# Substitutions in a minibinder against a putative pre-16S rRNA nuclease

The target was a putative pre-16S rRNA nuclease from Gammaproteobacteria.

Target sequence: MPEAELALGFDYGKRRVGIAIGNAIAGTAKPLVTHAHIDGQPDWPRLDTLVAEWRPDIFVVGLPLNVDGATQKMTNRARNFADELWGRYRKRAHLVDERYSTIEARERLAAARASGSRGKRLAKGDSDAMAAQVILESWLQGTIHD

Starting binder sequence: SEEEADRGAKALGLYIYFYLDLKDSKDPKKEKRFKKVIKRVKKYAKYYEKLLKQLGEDDLEIYKKAWDEIQ

Predicted starting complex, target first:
């Protein structure tokens, strides 16, 4: 199977989108930046710059759902954002059901960040970009089977 | 080219970041990933001087230490 080298992960919110860059080989991600929306829409010129810079193979967008799996207001906006990514950049945009991320995976990633000098610096960052990191790592580790 | 070197430096920086994230991992499933990450750092090694110019002050010491450990 062709190996996806780089992926951008997104935590799409009402006013902002957190962004992370990840690698399927490493199975981990790095928080990058948070973009504020412009008139309630993604800042597409800034996203164009990131996509040109990193040349990701795929996108990963978190899909916020209620605990019971029901949609919420942000669910449809996240789906629409994923569709817009595909339409604009012609790269697959995978949706990650955030209910299915394991608490263990998130706790392991948080503990790893907290335990070293690198971990201290990671825990200090932009929380939206860190949420995007968790989302992307969940996808990379959930779709990367040995 | 300058654009190619810039992307190479960013790739190197990303793989060193992943090295730092993985080196203290207690999860034995990540050992294979760790070896692959080290191989990628070595693949992009020629961009190290350019990477140093791109790093912020707070990251410089950490990345230099990681680089020395990988060598």
């Amino acid at each position: 199977m062709p190996e996806a080298e780089l992926a951008l992960g997104f935590d799409y919110g009402k006013r902002r989108v957190g962004i992370a860059i990840g690698n399927a080989i490493a199975g981990t991600a790095k928080p990058l930046v948070t973009h504020a929306h412009i008139d309630g829409q993604p800042d597409w010129p800034r996203l164009d710059t990131l996509v040109a810079e990193w040349r990701p193979d795929i996108f990963v967008v978190g899909l916020p759902l209620n605990v019971d799996g029901a949609t919420q207001k942000m669910t449809n906006r996240a789906r629409n954002f994923a569709d817009e990514l595909w339409g604009r950049y012609r790269k697959r945009a995978h949706l990650v059901d955030e209910r299915y991320s394991t608490i263990e995976a998130r706790e392991r990633l948080a503990a790893a960040r907290a335990s070293g000098s690198r971990g201290k610096r990671l825990a200090k960052g932009d929380s939206d970009a860190m949420a995007a990191q968790v989302i992307l790592e969940s996808w990379l580790q959930g779709t990367i089977h040995d | 080219s300058e654009e190619e070197a810039d992307r190479g430096a960013k790739a190197l920086g990303l793989y060193i970041y992943f090295y730092l994230d993985l080196k203290d991992s207690k999860d034995p499933k990540k050992e294979k990933r760790f070896k692959k990450v080290i191989k990628r750092v070595k693949k992009y090694a020629k961009y190290y001087e350019k990477l140093l110019k791109q790093l912020g002050e707070d990251d410089l010491e950490i990345y230099k230490k990681a680089w020395d450990e990988i060598q």

All structures and binding effects described here, however plausible, were computed and not measured.

## The polar edges of helix 1

The binder change Arg7→Tyr was predicted to be tolerated, leaving the mutant about level with the starting design. Arg7, in helix 1, had placed its positive charge near that of target Arg55, whereas the tyrosine rested against this residue. Binder Asp21 also came into contact with target Thr28. Relieving the apparent repulsion brought no net benefit, and the starting sequence remained the working design.

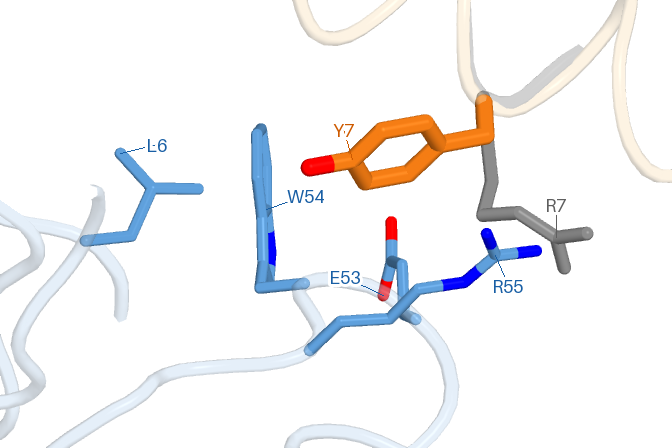
Arg7→Tyr near target Glu53, Trp54 and Arg55, with the old side chain in gray, the new one in orange and target residues in blue. Only one of the repeated predictions is pictured each time, with dashes for its possible hydrogen bonds; the text goes by what most predictions agree on, which may be fewer bonds.

With Asp21→Val, the modelled interaction got stronger. The aspartate, further along helix 1, had lain close to the similarly charged target Glu137. Valine packed against target Thr28, so the gain may have come from exchanging a repulsion for a small nonpolar contact. Elsewhere, binder Arg7 gained contact with target Glu53, and binder Tyr15 stopped packing against target Asn23. This mutant became the working design.

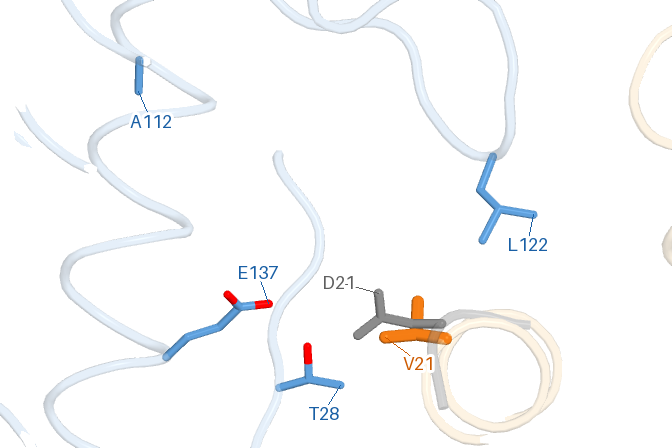
Asp21→Val, shown with target Thr28, Ala112, Leu122 and Glu137.

## The target's Ala24–Ala26 loop and its flanking strands

The double mutant Arg33→Leu + Tyr44→Arg greatly underperformed the working design in silico. In helix 2, Arg33 had hydrogen-bonded to the backbone of target Ala24 and lain against Ala26 and Gly27, while Tyr44 had made no consistent contact. The mutant could not be placed reliably on the target. A leucine side chain cannot donate a hydrogen bond, which offers one explanation, but the effects of the two changes were not separated.

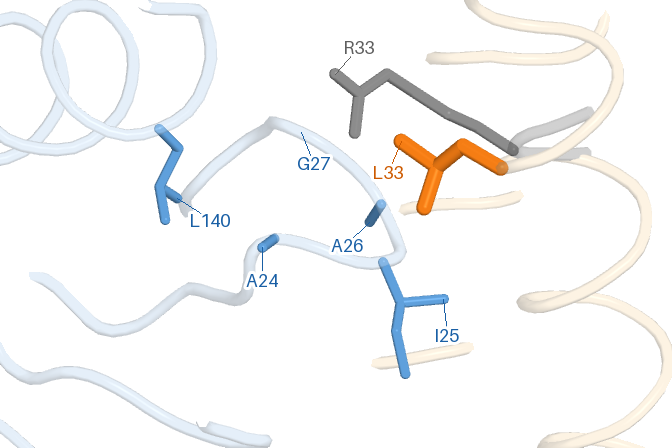
Arg33→Leu beside target residues Ala24 to Gly27, with the mutant superimposed on the working design's pose.

Phe18→Tyr was predicted to be severely damaging. The phenyl ring, on helix 1, had nestled among target Gly22, Ala26, Thr28 and Ala29, and no dependable binding mode emerged for the mutant. Since tyrosine adds only a hydroxyl, this surface of small residues probably lacked either the room or a hydrogen-bonding partner for it.

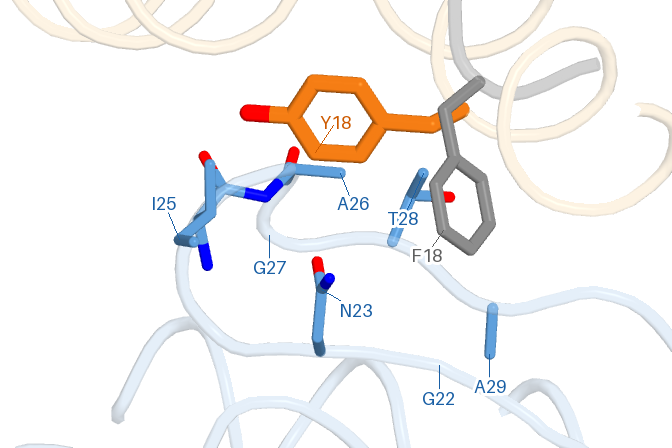
Phe18→Tyr overlaid on the working design's pose, with target Gly22, Ala26, Thr28 and Ala29 among the residues drawn.

At the adjacent position, Tyr17→Ile made the modelled interaction much weaker. Tyr17 had contacted target Lys30, Leu122 and Ala123, linking a strand to a separate segment of the target. With isoleucine, the binder's placement became uncertain. A shorter, branched side chain may have been unable to cover the same surface.

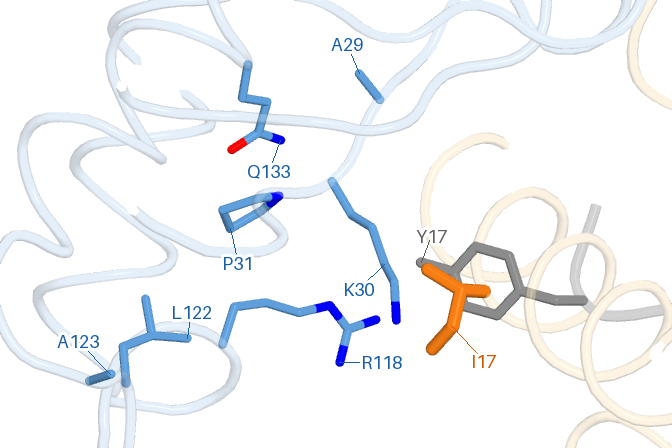
Tyr17→Ile, shown with target residues including Lys30, Leu122 and Ala123.

Leu14→Ala + Arg33→Lys underperformed in silico by a wide margin. Leu14, in helix 1, had sat against target Ile21, Lys30 and Trp54, and Arg33 had bonded to the backbone of the target loop. No convincing complex was obtained for the mutant. Alanine would leave the hydrophobic site underfilled, and lysine would keep the charge of arginine without its flat guanidinium group. Either loss could have contributed.

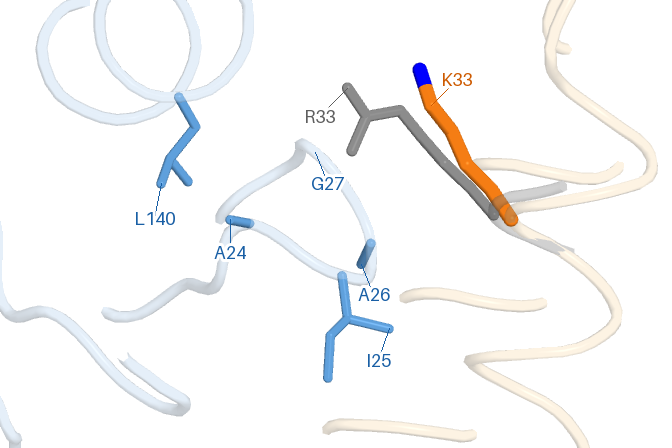
Arg33→Lys near target residues Ala24 to Gly27, with the mutant laid over the working design's pose.

The single change Leu14→Arg was predicted to be highly damaging. It too left the binder without a well-defined position on the target. The surface formed by target Ile21, Trp54 and the aliphatic stem of Lys30 presumably suited a medium-sized nonpolar residue, whereas arginine would bring extra length and a positive charge next to that lysine.

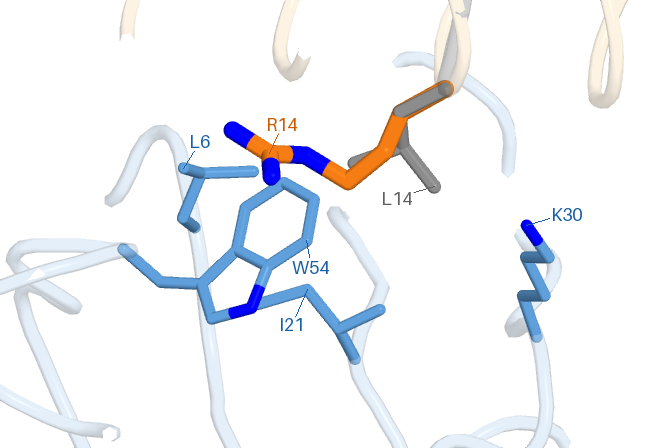
Leu14→Arg superimposed on the working design's pose, among target Leu6, Ile21, Lys30 and Trp54.

After Lys36→Val in helix 2, the modelled interaction got weaker. Both side chains touched target Ile25, but in the mutant, binder Arg33 lost its hydrogen bond to the backbone of target Ala24. The cost may therefore have been indirect, with the short, branched valine altering how the helix met the loop.

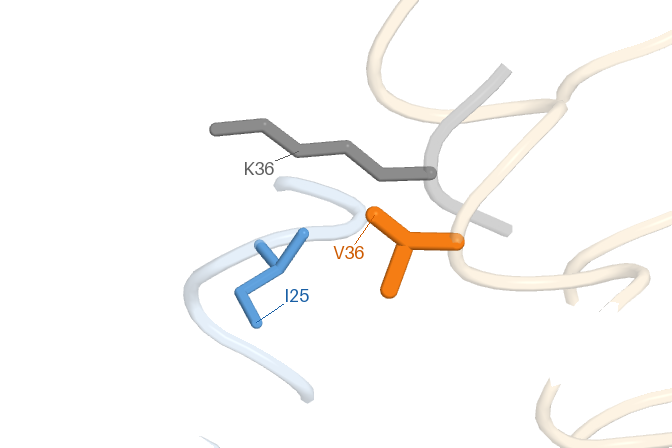
Lys36→Val next to target Ile25.

## Helix 1 opposite target Glu53, Trp54 and Lys30

The Lys10→Tyr mutant heavily underperformed the working design in silico. Lys10 had lain along target Glu53 and Trp54 and formed a salt bridge with the glutamate. Tyrosine preserved the packing but could not supply the charge, suggesting that a flexible, positive side chain suited this site better than an aromatic ring.

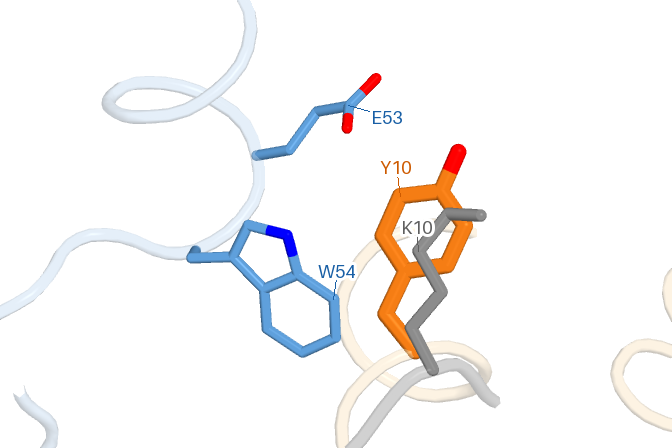
Lys10→Tyr opposite target Glu53 and Trp54.

Tyr17→Phe left the modelled interaction far weaker. The ring still met target Lys30 but no longer reached Leu122 or Ala123, and binder Arg7 lost its contact with target Glu53. Taken with the isoleucine mutant, this implied that hydrophobic bulk was insufficient at position 17. The hydroxyl seemed to matter, perhaps for reach or polarity, although no hydrogen bond to the target was identified for it.

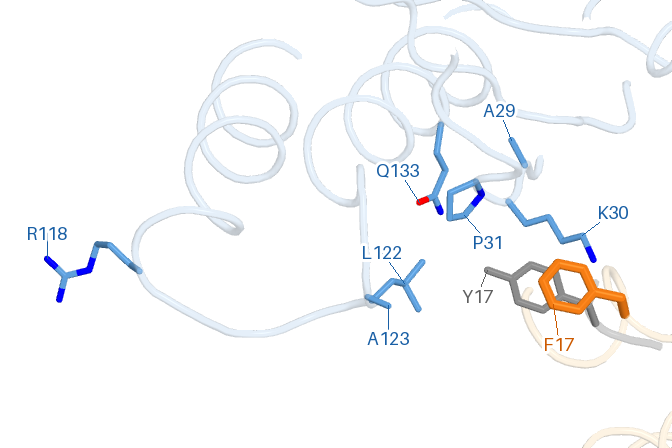
Tyr17→Phe, with target Lys30, Leu122 and Ala123 among the surrounding residues.

## Helix 2 and its neighbours at target Ile25 and Ala26

For Arg33→Ile, the predicted effect was very damaging. Isoleucine stayed against target Ala26 but gave up the contact with Gly27 and the hydrogen bond to the Ala24 backbone. Other contacts shifted as well. Binder Phe18 lost target Gly22, binder Arg7 traded packing against target Glu53 for a hydrogen bond to the Arg55 backbone, and binder Tyr15 and Arg40 picked up target Asn23 and Ile25, respectively. These additions apparently could not replace the arginine's hold on the loop.

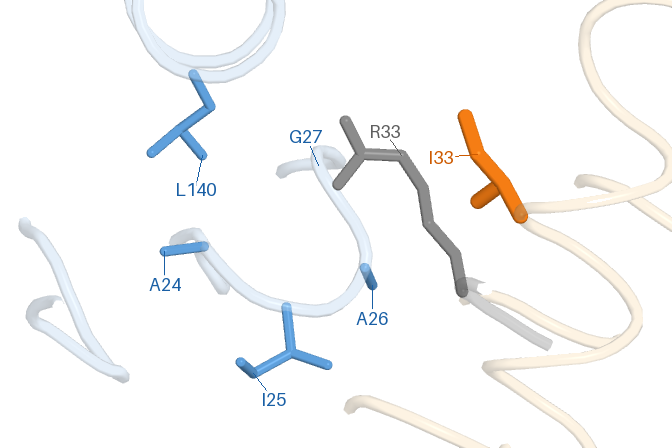
Arg33→Ile beside target Ala24, Ile25, Ala26 and Gly27.

Phe34→Leu + Arg40→Glu outperformed the working design in silico. Neither residue at position 34 made a persistent contact with the target. At position 40, a salt bridge to target Glu5 gave way to packing against target Ile25, while binder Arg7 lost contact with target Glu53. The contacts did not readily explain the improvement, and neither change could be credited alone. Both were carried forward with Val21 in the new working design.

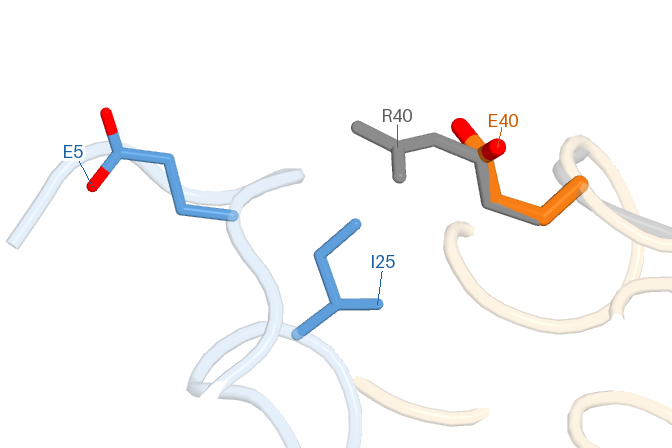
Arg40→Glu, shown with target Glu5 and Ile25.

With Leu22→Ile + Arg33→Val, the modelled interaction got much weaker. Position 22, in helix 1, touched target Ala26 with either side chain. Arg33 had by now been hydrogen-bonded to the backbone of target Ile25 as well as Ala24, and had packed against Ala26 and Gly27; valine kept only the Ala26 contact. The result resembled that of Arg33→Ile, although a contribution from Ile22 could not be excluded.

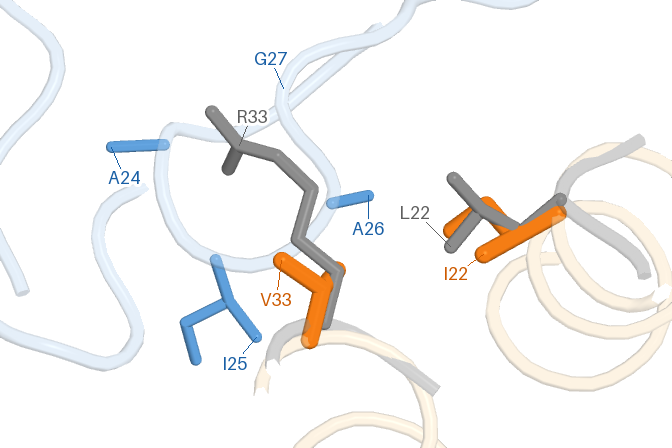
Leu22→Ile + Arg33→Val around target residues Ala24 to Gly27.

## The target-facing side of helix 1

Tyr17→Gln was predicted to be strongly damaging. In the working design, the tyrosine lay against target Lys30 and Leu122, whereas the mutant yielded no trustworthy arrangement of the two chains. Glutamine offers a polar tip without a ring, so polarity alone appeared to be as inadequate here as the ring alone had been.

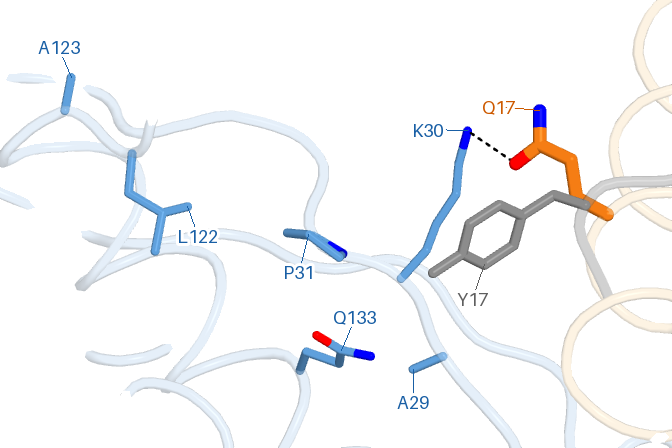
Tyr17→Gln near target Lys30, Pro31, Leu122 and Ala123.

Ala11→Gln was predicted to be advantageous. Alanine had made no regular contact with the target, while the longer glutamine just grazed target Leu6 and Trp54. Binder Arg7 also regained its contact with target Glu53. Glutamine may have filled a little space at the rim of the hydrophobic patch, though such light contact was at best a partial explanation. The change was added to the working design.

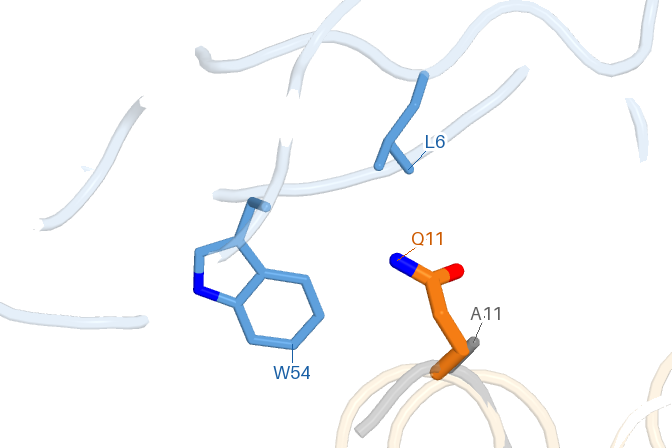
Ala11→Gln beside target Leu6 and Trp54.

The combination Tyr17→Ile + Leu22→Gly sharply underperformed that working design in silico. Isoleucine retained the contact with target Lys30, but glycine lost the one with target Ala26. Binder Arg33 lost its hydrogen bond to the target Ile25 backbone, and binder Arg7 left target Glu53, although binder Glu3 gained a salt bridge with target Arg55. Glycine may have loosened helix 1, but Tyr17→Ile alone had already been very damaging in an earlier prediction, so the share due to Gly22 was unclear. Neither change was kept.

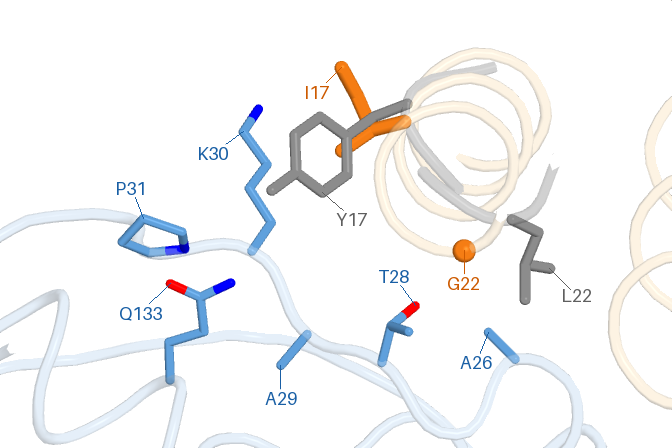
Tyr17→Ile + Leu22→Gly, shown with target residues including Ala26, Thr28 and Lys30.

## The interface as a whole

The best design overall carried Ala11→Gln + Asp21→Val + Phe34→Leu + Arg40→Glu. It far outperformed the starting design in silico, and its interface was predicted with confidence.

Final binder sequence: SEEEADRGAKQLGLYIYFYLVLKDSKDPKKEKRLKKVIKEVKKYAKYYEKLLKQLGEDDLEIYKKAWDEIQ

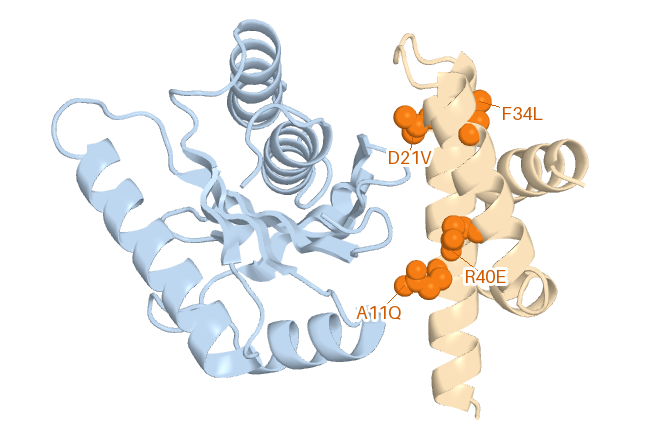
The final complex, with the target in pale blue, the binder in pale orange and the side chains that differ from the start as orange spheres.

The predictions favored a binder that covered the target's Ala24–Ala26 loop, the adjoining strands and Trp54 with two helices. On helix 1, they preferred lysine at position 10 beside target Glu53 and Trp54, although its salt bridge was absent from the final model. They also favored a nonpolar leucine at 14, tyrosine with both ring and hydroxyl at 17, and an unsubstituted phenyl ring at 18. On helix 2, they favored arginine at 33, hydrogen-bonded to the loop backbone, and lysine over valine at 36, which in the final model touched target Ile25 and paired with target Glu3. Binder Leu22 and Val37 lay against target Ala26, and binder Tyr15 hydrogen-bonded to target Asn23, but none of these was varied alone.

The predicted gains lay around this core: valine in place of an acid at 21, glutamine at 11, and Leu34 together with Glu40. The predictions argued against a charge at 14, a hydroxyl at 18, tyrosine at 10, any of the tested replacements for Tyr17, and an aliphatic residue in place of Arg33.